# Nanobody design against MarA

The target was the bacterial multiple antibiotic resistance protein MarA.

Target sequence: MSRRNTDAITIHSILDWIEDNLESPLSLEKVSERSGYSKWHLQRMFKKETGHSLGQYIRSRKMTEIAQKAEGK

Starting nanobody (both chains numbered sequentially): EVQLVESGGGLVQPGGSLRLSCAASGRITSTLSMGWYRQAPGKGRELVAGIHPRINLEGYADSVKGRFTISRDNAKNTLYLQMNSLRPEDTAVYYCAFRVRRGGGHGPGSMIYWGQGTLVTVSS

Predicted structure:
């Protein structure tokens, strides 16, 4: 088990916020404003901590949510 | 409808250890994240340790790194915080939180449930 620095706790908070806001306009600008990090720093930190591109992660989560709604759920 | 019950708090000497437990009961859908927060007198509530299980991410506040370990028992829906090398500044009410996926796609994508807290006092 790795012991993570403040970046990991920041990314945990961002992930939680993304899940709460999937049905709202979500953009890299919004996440940057929410977190207080520049867009570039945020993308690098997110990729380092999660293995995923932040932009692609957001798009993937939104598409999954849309598909679930379209199937009558 | 999810109920969280914390236990394991108490009075301990500096350098001592405590293990906090948070048992979740009720109807639990998809758990998105879990965490331990604390609130010391005169301070805001801060995230101490968290798990995001989808991506296997654990995070710790700098103040507790190397001393605290978050873990879970999926079969029992129980979250733990092992607290070692305790210091007086760790004195606080500790809260567990479960963030779960809201079913049916209504409104916000998640709901957060909080326990009522367990007091940890590190006396020196």

All structures and effects on binding described here came from computational prediction, not from laboratory measurement.

## Step 1: G109D

G109D made no appreciable difference to predicted complex formation. Gly109 in CDR3 had only grazed target Glu19 and Asp20. The aspartate met target Leu22 and formed a salt bridge with Lys69, but sat near the like charges of Glu23 and Glu65, while binder Arg101 lost its bridge to target Glu19. These effects may have cancelled, and the starting nanobody remained the working design.

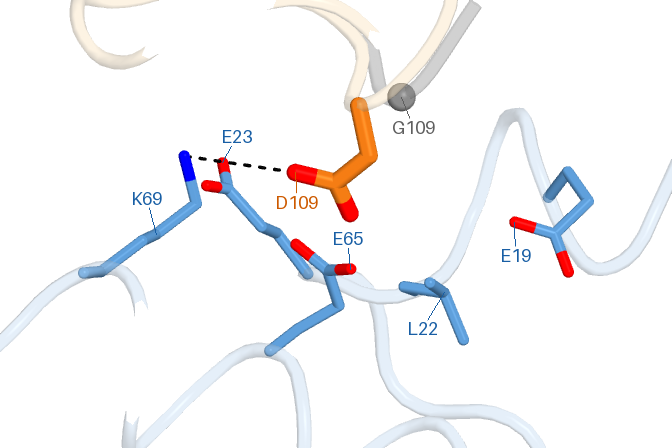
G109D near target Glu23, Glu65 and Lys69, with the old side chain in gray, the new one in orange and target residues in blue. These views use one predicted model apiece and draw its polar contacts as dashes; some don't hold up in repeat predictions, and the text doesn't count them.

## Step 2: R99V

For predicted binding to the target, R99V was detrimental. Arg99 in CDR3 had formed salt bridges with target Asp16 and Asp20, a turn apart on one helix. With valine, which is short and uncharged, no reliable complex emerged, suggesting that this charge pairing anchored the binder. Arg99 stayed.

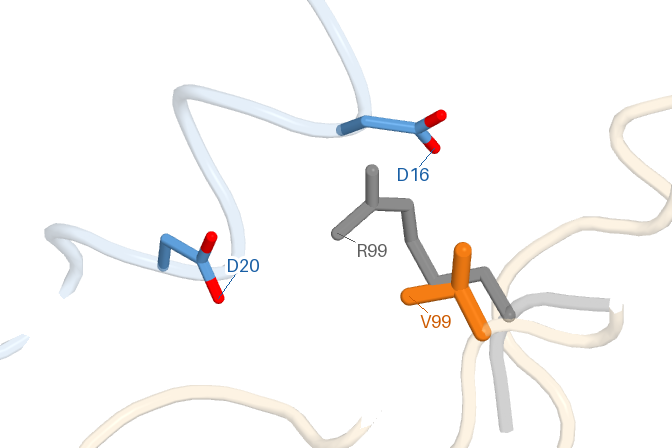
R99V beside target Asp16 and Asp20.

## Step 3: H106R/S110T

When the binder carried H106R/S110T, its predicted affinity rose, and this became the working design. In CDR3, Thr110 kept serine's hydrogen bond to target Asp20 and also rested against Glu19, plausibly through its extra methyl group. Neither residue at 106 touched the target consistently. Binder Asp62 gained a hydrogen bond to the backbone of target Asn5, and binder Arg101 settled against target Glu65. Neither change was tested alone.

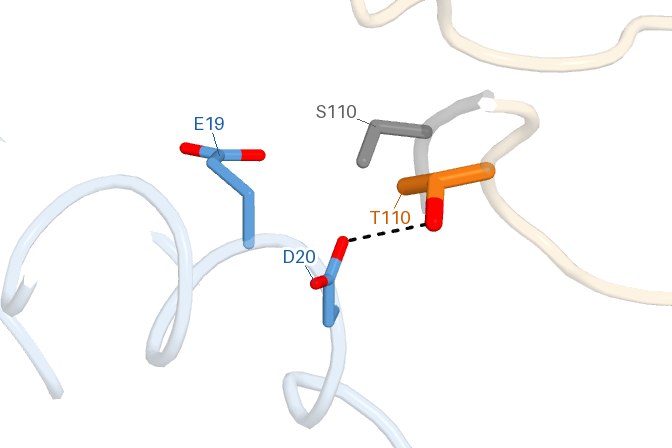
S110T beside target Glu19 and Asp20.

## Step 4: G50E/H52V

Introduced into the working design, G50E/H52V produced a large loss in predicted binding and was discarded. In CDR2, binder His52 had lain against target His12 and Leu15 and hydrogen-bonded to Asp16, while Gly50 just brushed His12. The variant could not be placed reliably. Valine lacks a hydrogen-bonding side chain, and glutamate may have crowded the helix, so either could have been responsible.

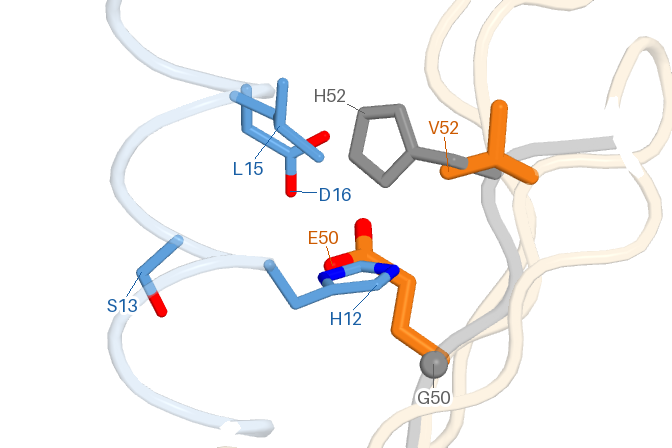
G50E/H52V, overlaid on the earlier design's pose, near target His12, Leu15 and Asp16.

## Step 5: R101H

The predicted consequence of R101H for complex formation was a loss. Arg101 in CDR3 had bridged target Glu19 and Glu65 and hydrogen-bonded to the Glu19 backbone, despite the nearby positive charge of target Arg61. Histidine, shorter and mostly neutral, probably could not span these acids, and its binding mode was uncertain. Arg101 was retained.

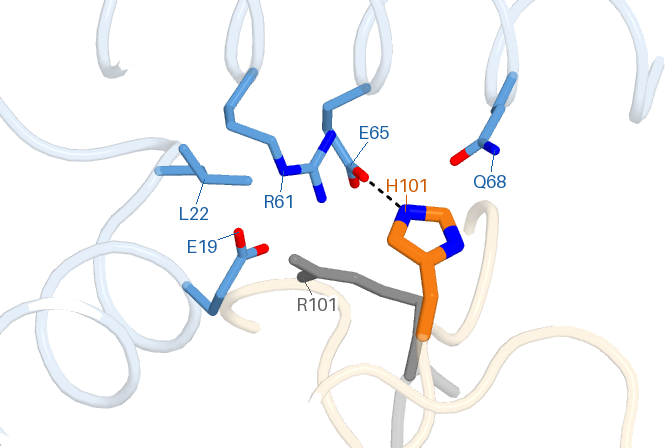
R101H among target Glu19, Arg61 and Glu65.

## Step 6: H52Y

As far as modelled binding went, H52Y was beneficial, and it joined the working design. Tyrosine kept histidine's contacts with target His12, Leu15 and Asp16, added packing against Asp16, and hydrogen-bonded to the backbone of Leu15 and Asp16. A larger ring with a hydroxyl tip seemed to suit this helix face. Binder Ile55 and Pro108 also reached target His52 and Glu23, respectively, although the Asp62 and Arg101 contacts gained in step 3 lapsed.

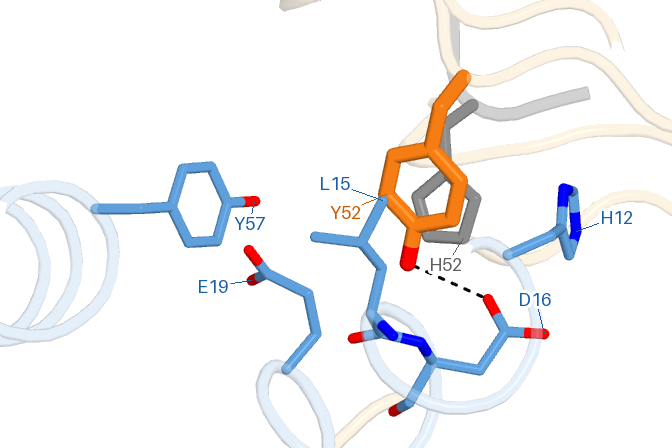
H52Y against target His12, Leu15 and Asp16.

## Step 7: L57P/R101K

With L57P/R101K, predicted affinity fell sharply, and neither change was kept. Leu57 in CDR2 had nestled among target Ile11, His12 and Glu49, and binder Arg101 had held target Glu19. No dependable pose remained. Proline may have distorted the loop, while lysine preserved the charge but not arginine's broad hydrogen-bonding group.

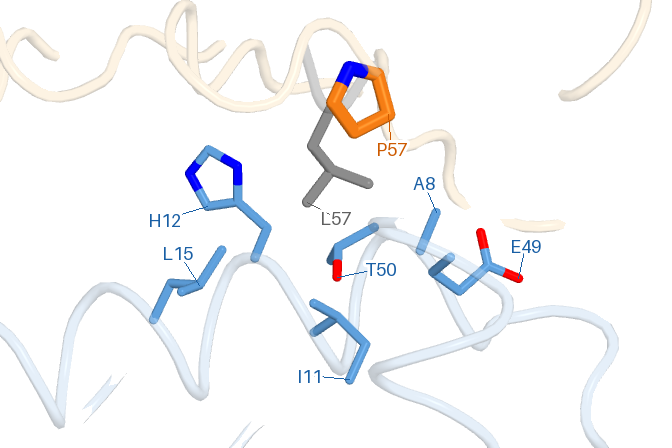
L57P, overlaid on the earlier design's pose, near target Ile11, His12 and Glu49.

## Step 8: L32Y/G103R

Adding L32Y/G103R produced a gain in predicted binding, and both changes were carried forward. Tyr32 in CDR1 preserved leucine's contact with target Glu19 and added a hydrogen bond to Asp20. In CDR3, where Gly103 had made no lasting contact, arginine formed a salt bridge with target Glu65, hydrogen-bonded to Gln68 and touched Lys73. Both offered donors to an acidic surface, so either may have helped. Binder Ser33 and Arg54 gained bonds to target His12 and Glu19, respectively, while Tyr52 lost its hydrogen bonds to target Asp16.

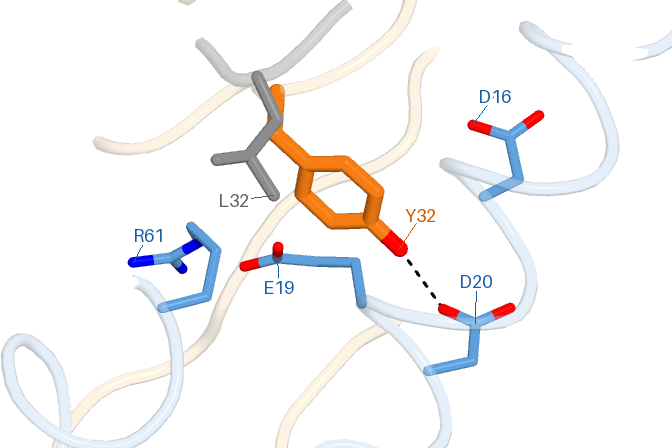
L32Y beside target Glu19 and Asp20.

## Step 9: G50Q/T110K

G50Q/T110K meant a large loss for predicted complex formation and was dropped. Binder Gly50 had skimmed target Ile9 and His12, and binder Thr110 had engaged Glu19 and Asp20. The variant had no trustworthy pose. Lysine's charge might seem suited to those acids, but either longer side chain could have been too bulky.

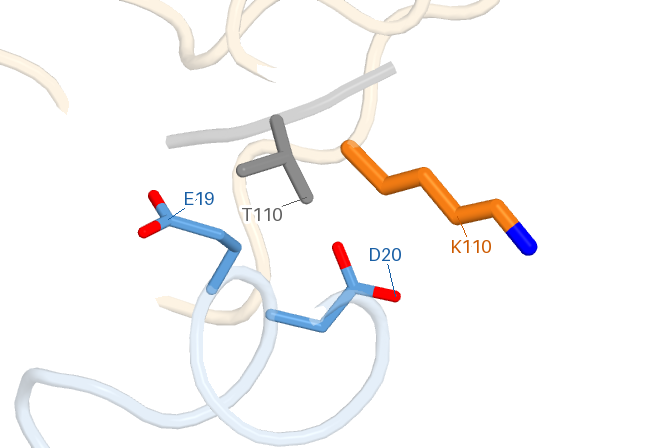
T110K near target Glu19 and Asp20.

## Step 10: I55T/G59Q

In terms of predicted binding, I55T/G59Q was strongly detrimental and was not adopted. In CDR2, Ile55 had lain against target Leu15 and Thr50, while Gly59 lightly touched Ala8 and Ile9. No convincing complex formed in the model. Threonine made a hydrophobic contact more polar and glutamine added bulk near the helix, but their effects could not be separated.

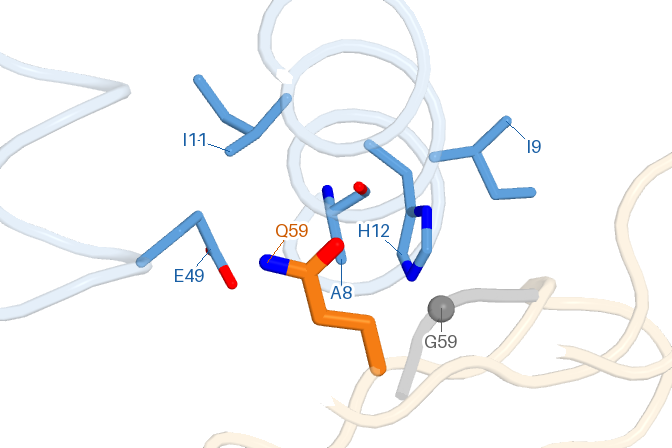
G59Q near target Ala8, Ile9 and His12.

## Step 11: G59D

With G59D alone, predicted affinity dropped steeply and the binder lost its defined pose, so Gly59 stayed. Its faint contact with target Ala8 and Ile9 probably reflected a close approach that left little room for a side chain, although a need for glycine's backbone flexibility could also explain the result.

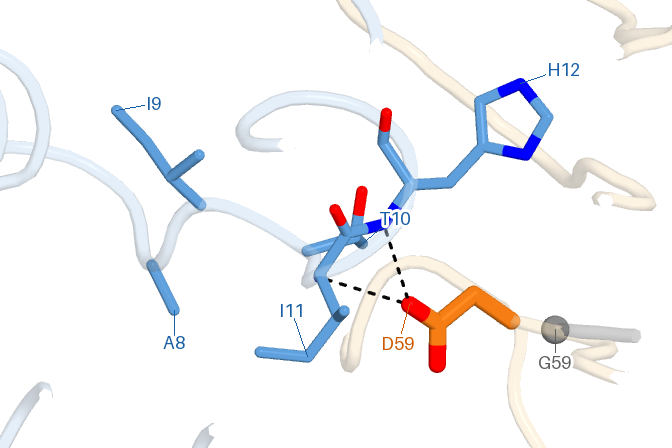
G59D near target Ala8 and Ile9.

## Step 12: R54D/G59A

R54D/G59A produced a large loss in modelled binding and was rejected. Arg54 in CDR2 had paired with target Glu19 while lying against Arg61, and aspartate may have been repelled by Glu19. Alternatively, even alanine's methyl group at binder position 59 may have been too much beside target Ala8 and Ile9. Without a credible pose, the cause remained open.

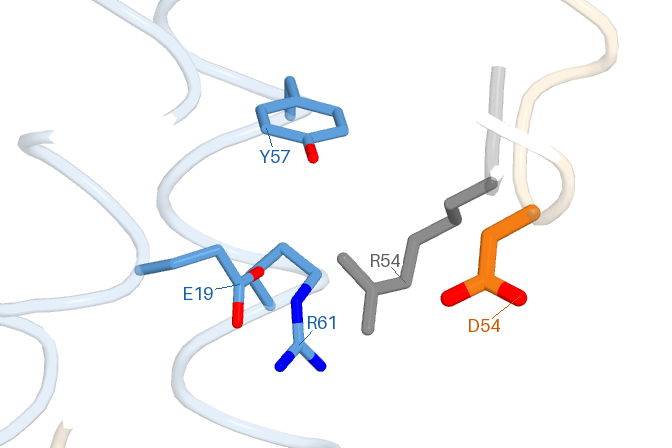
R54D near target Glu19 and Arg61.

## Step 13: S30G/I55V

The predicted consequence of S30G/I55V was a large gain, and the pair entered the working design. Val55 gave up isoleucine's contact with target Leu15, kept Thr50, and met target His52 and Tyr57. Binder Arg54 also came to rest on target Tyr57. The smaller hydrophobic side chain may have let CDR2 seat better. Position 30 in CDR1 had no steady contact before or after, but an indirect effect of glycine could not be excluded.

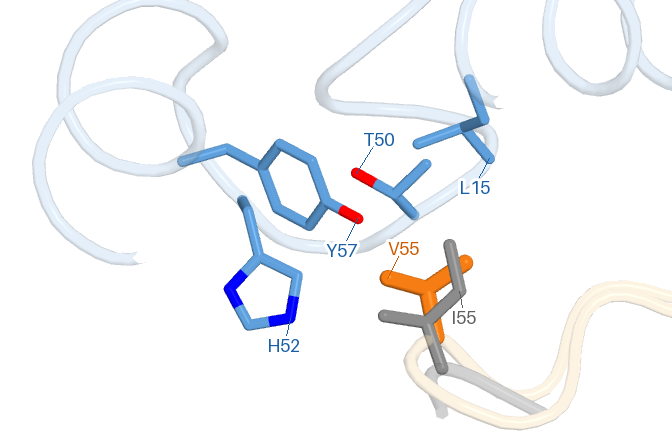
I55V among target Leu15, Thr50, His52 and Tyr57.

## Step 14: S33A/L57R

For modelled binding, S33A/L57R was severely detrimental and was set aside. Alanine in CDR1 removed Ser33's hydrogen bonds to target His12 and Asp16. Binder Arg57 formed a salt bridge with target Glu49, but gave up leucine's packing against Ile11 and His12 and approached the positive Arg4 and Lys48. The pose shifted, and binder Tyr32 lost its bond to target Asp20. The new salt bridge apparently could not compensate.

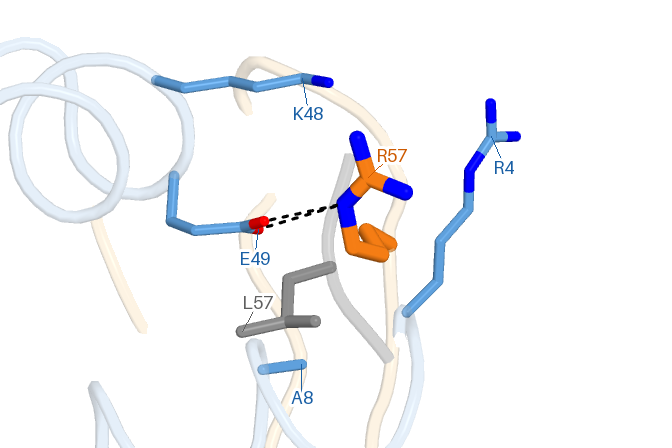
L57R near target Arg4, Lys48 and Glu49, with the old binder overlaid on the new pose.

## Step 15: R101V/G104Q

Once the binder carried R101V/G104Q, its expected affinity fell, and the working design stayed as it was. Binder Arg101 had been forming salt bridges with target Glu19, Glu23 and Glu65, whereas valine only grazed Glu19. Position 104 in CDR3 made no stable contact with either residue. The lost charge pairing was the likelier cause, consistent with step 5.

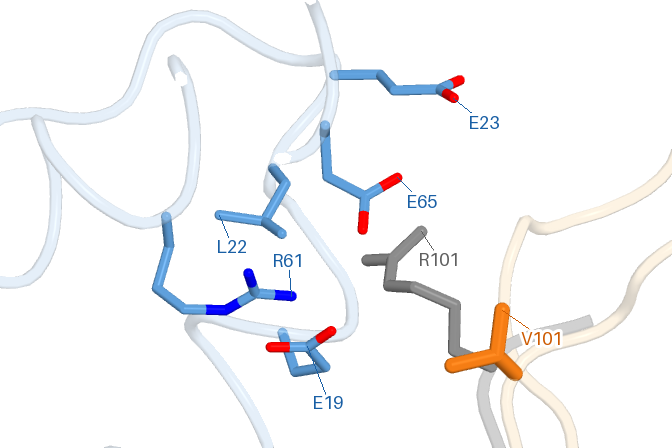
R101V near target Glu19, Glu23 and Glu65.

## Step 16: Y32N/Y52R

Placed in the working design, Y32N/Y52R caused a large loss in predicted binding and was not retained. Binder Asn32 still touched target Glu19 but no longer bonded to Asp20. Binder Arg52 stayed against target His12 and Leu15 and formed a salt bridge with Asp16, but lacked tyrosine's hydrogen bond to the Leu15 backbone. Binder Ser33 and Leu47 lost interactions with target His12, suggesting a looser fit along the helix.

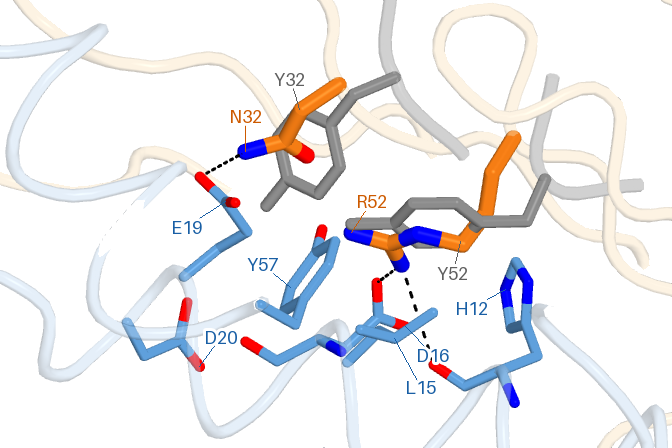
Y32N/Y52R along target His12, Leu15, Asp16, Glu19 and Asp20.

## Step 17: G50S/Y52K

The computed effect of G50S/Y52K on complex formation was a large loss, and both changes were discarded. Binder Ser50 hydrogen-bonded to target His12, which glycine had only brushed, as did the backbone of binder Gly59. However, binder Ser33 and Leu47 again lost their interactions with it. Binder Lys52 paired with target Asp16 but lacked the Leu15 backbone bond. As in step 16, a flexible cation seemed a poor substitute for the ring, though it was never tested alone.

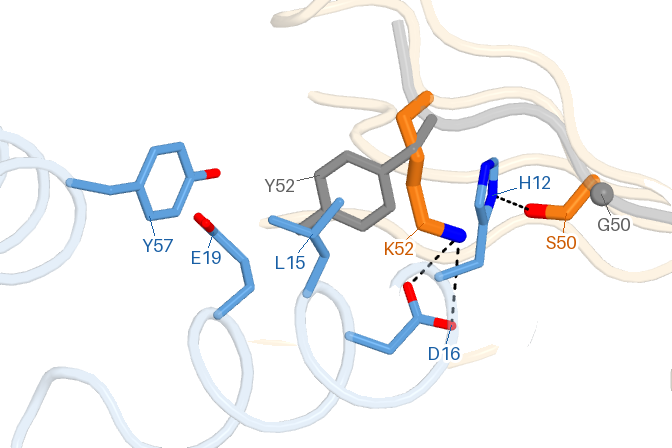
G50S/Y52K near target His12, Leu15 and Asp16.

## Step 18: R54E/R99Y

As far as predicted binding went, R54E/R99Y was highly detrimental, and both arginines were kept. The changes removed the partner of target Glu19 at binder position 54 and that of target Asp16 and Asp20 at 99, and the pose became unreliable. Given step 2, losing Arg99 probably contributed, and an acid near target Glu19 may have added repulsion.

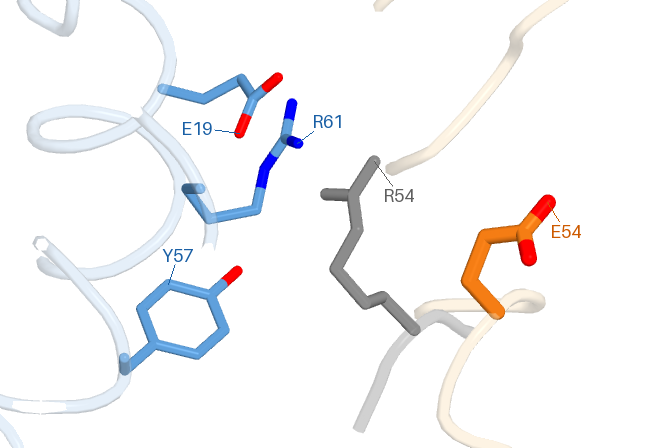
R54E, overlaid on the earlier design's pose, near target Glu19, Tyr57 and Arg61.

## Step 19: R54L/E58I

With R54L/E58I, predicted affinity held roughly steady, and the working design was unchanged. Binder Leu54 kept the contact with target Tyr57, giving up both the salt bridge to Glu19 and the proximity to positive Arg61, which may have balanced out. Position 58 in CDR2 only skimmed target Ala8 either way, and binder Asp62 lost a hydrogen bond to target Thr6. A positive charge at 54 thus appeared dispensable.

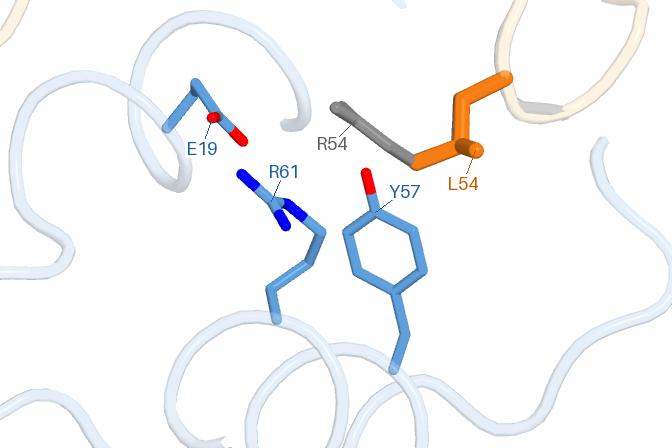
R54L near target Glu19, Tyr57 and Arg61.

## The resulting design

The best design came from step 13 and carried S30G/L32Y/H52Y/I55V/G103R/H106R/S110T. It had a confidently modelled interface and far better predicted binding than the start.

Final sequence: EVQLVESGGGLVQPGGSLRLSCAASGRITGTYSMGWYRQAPGKGRELVAGIYPRVNLEGYADSVKGRFTISRDNAKNTLYLQMNSLRPEDTAVYYCAFRVRRRGGRGPGTMIYWGQGTLVTVSS

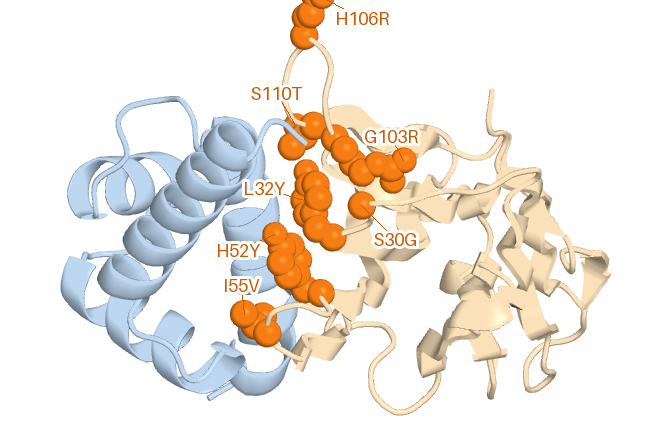
The whole final complex, with MarA in pale blue, the nanobody in pale orange and side chains differing from the start as orange spheres.

## What MarA wants from a binder

The predictions favored cations and hydrogen-bond donors facing the target's acidic patch: binder Arg99 for Asp16 and Asp20, and binder Arg101 for Glu19, Glu23 and Glu65. Replacing either alone weakened modelled binding. Binder Tyr32 and Thr110 added bonds to target Asp20, and Ser33 to target His12 and Asp16. Binder Arg103's contacts did not persist in the final interface.

Along the rest of the site, close fit seemed to matter more than charge. The favored binder residues were tyrosine at 52 against target His12, Leu15 and Asp16, valine at 55 against target Thr50, His52 and Tyr57, and leucine at 57 against target Ala8, Ile11, His12 and Glu49. Position 54 accommodated arginine or leucine. Framework Leu47 covered target Ile9 and His12, while framework Asp62 and Lys65 held target Thr6 and Asn5.

The predictions argued against replacing binder Gly59 and, on evidence from paired changes only, against side chains at 50, acids at 54, and cations at 52, 57 or 110. A new salt bridge was not enough when the surrounding packing and hydrogen bonds were lost.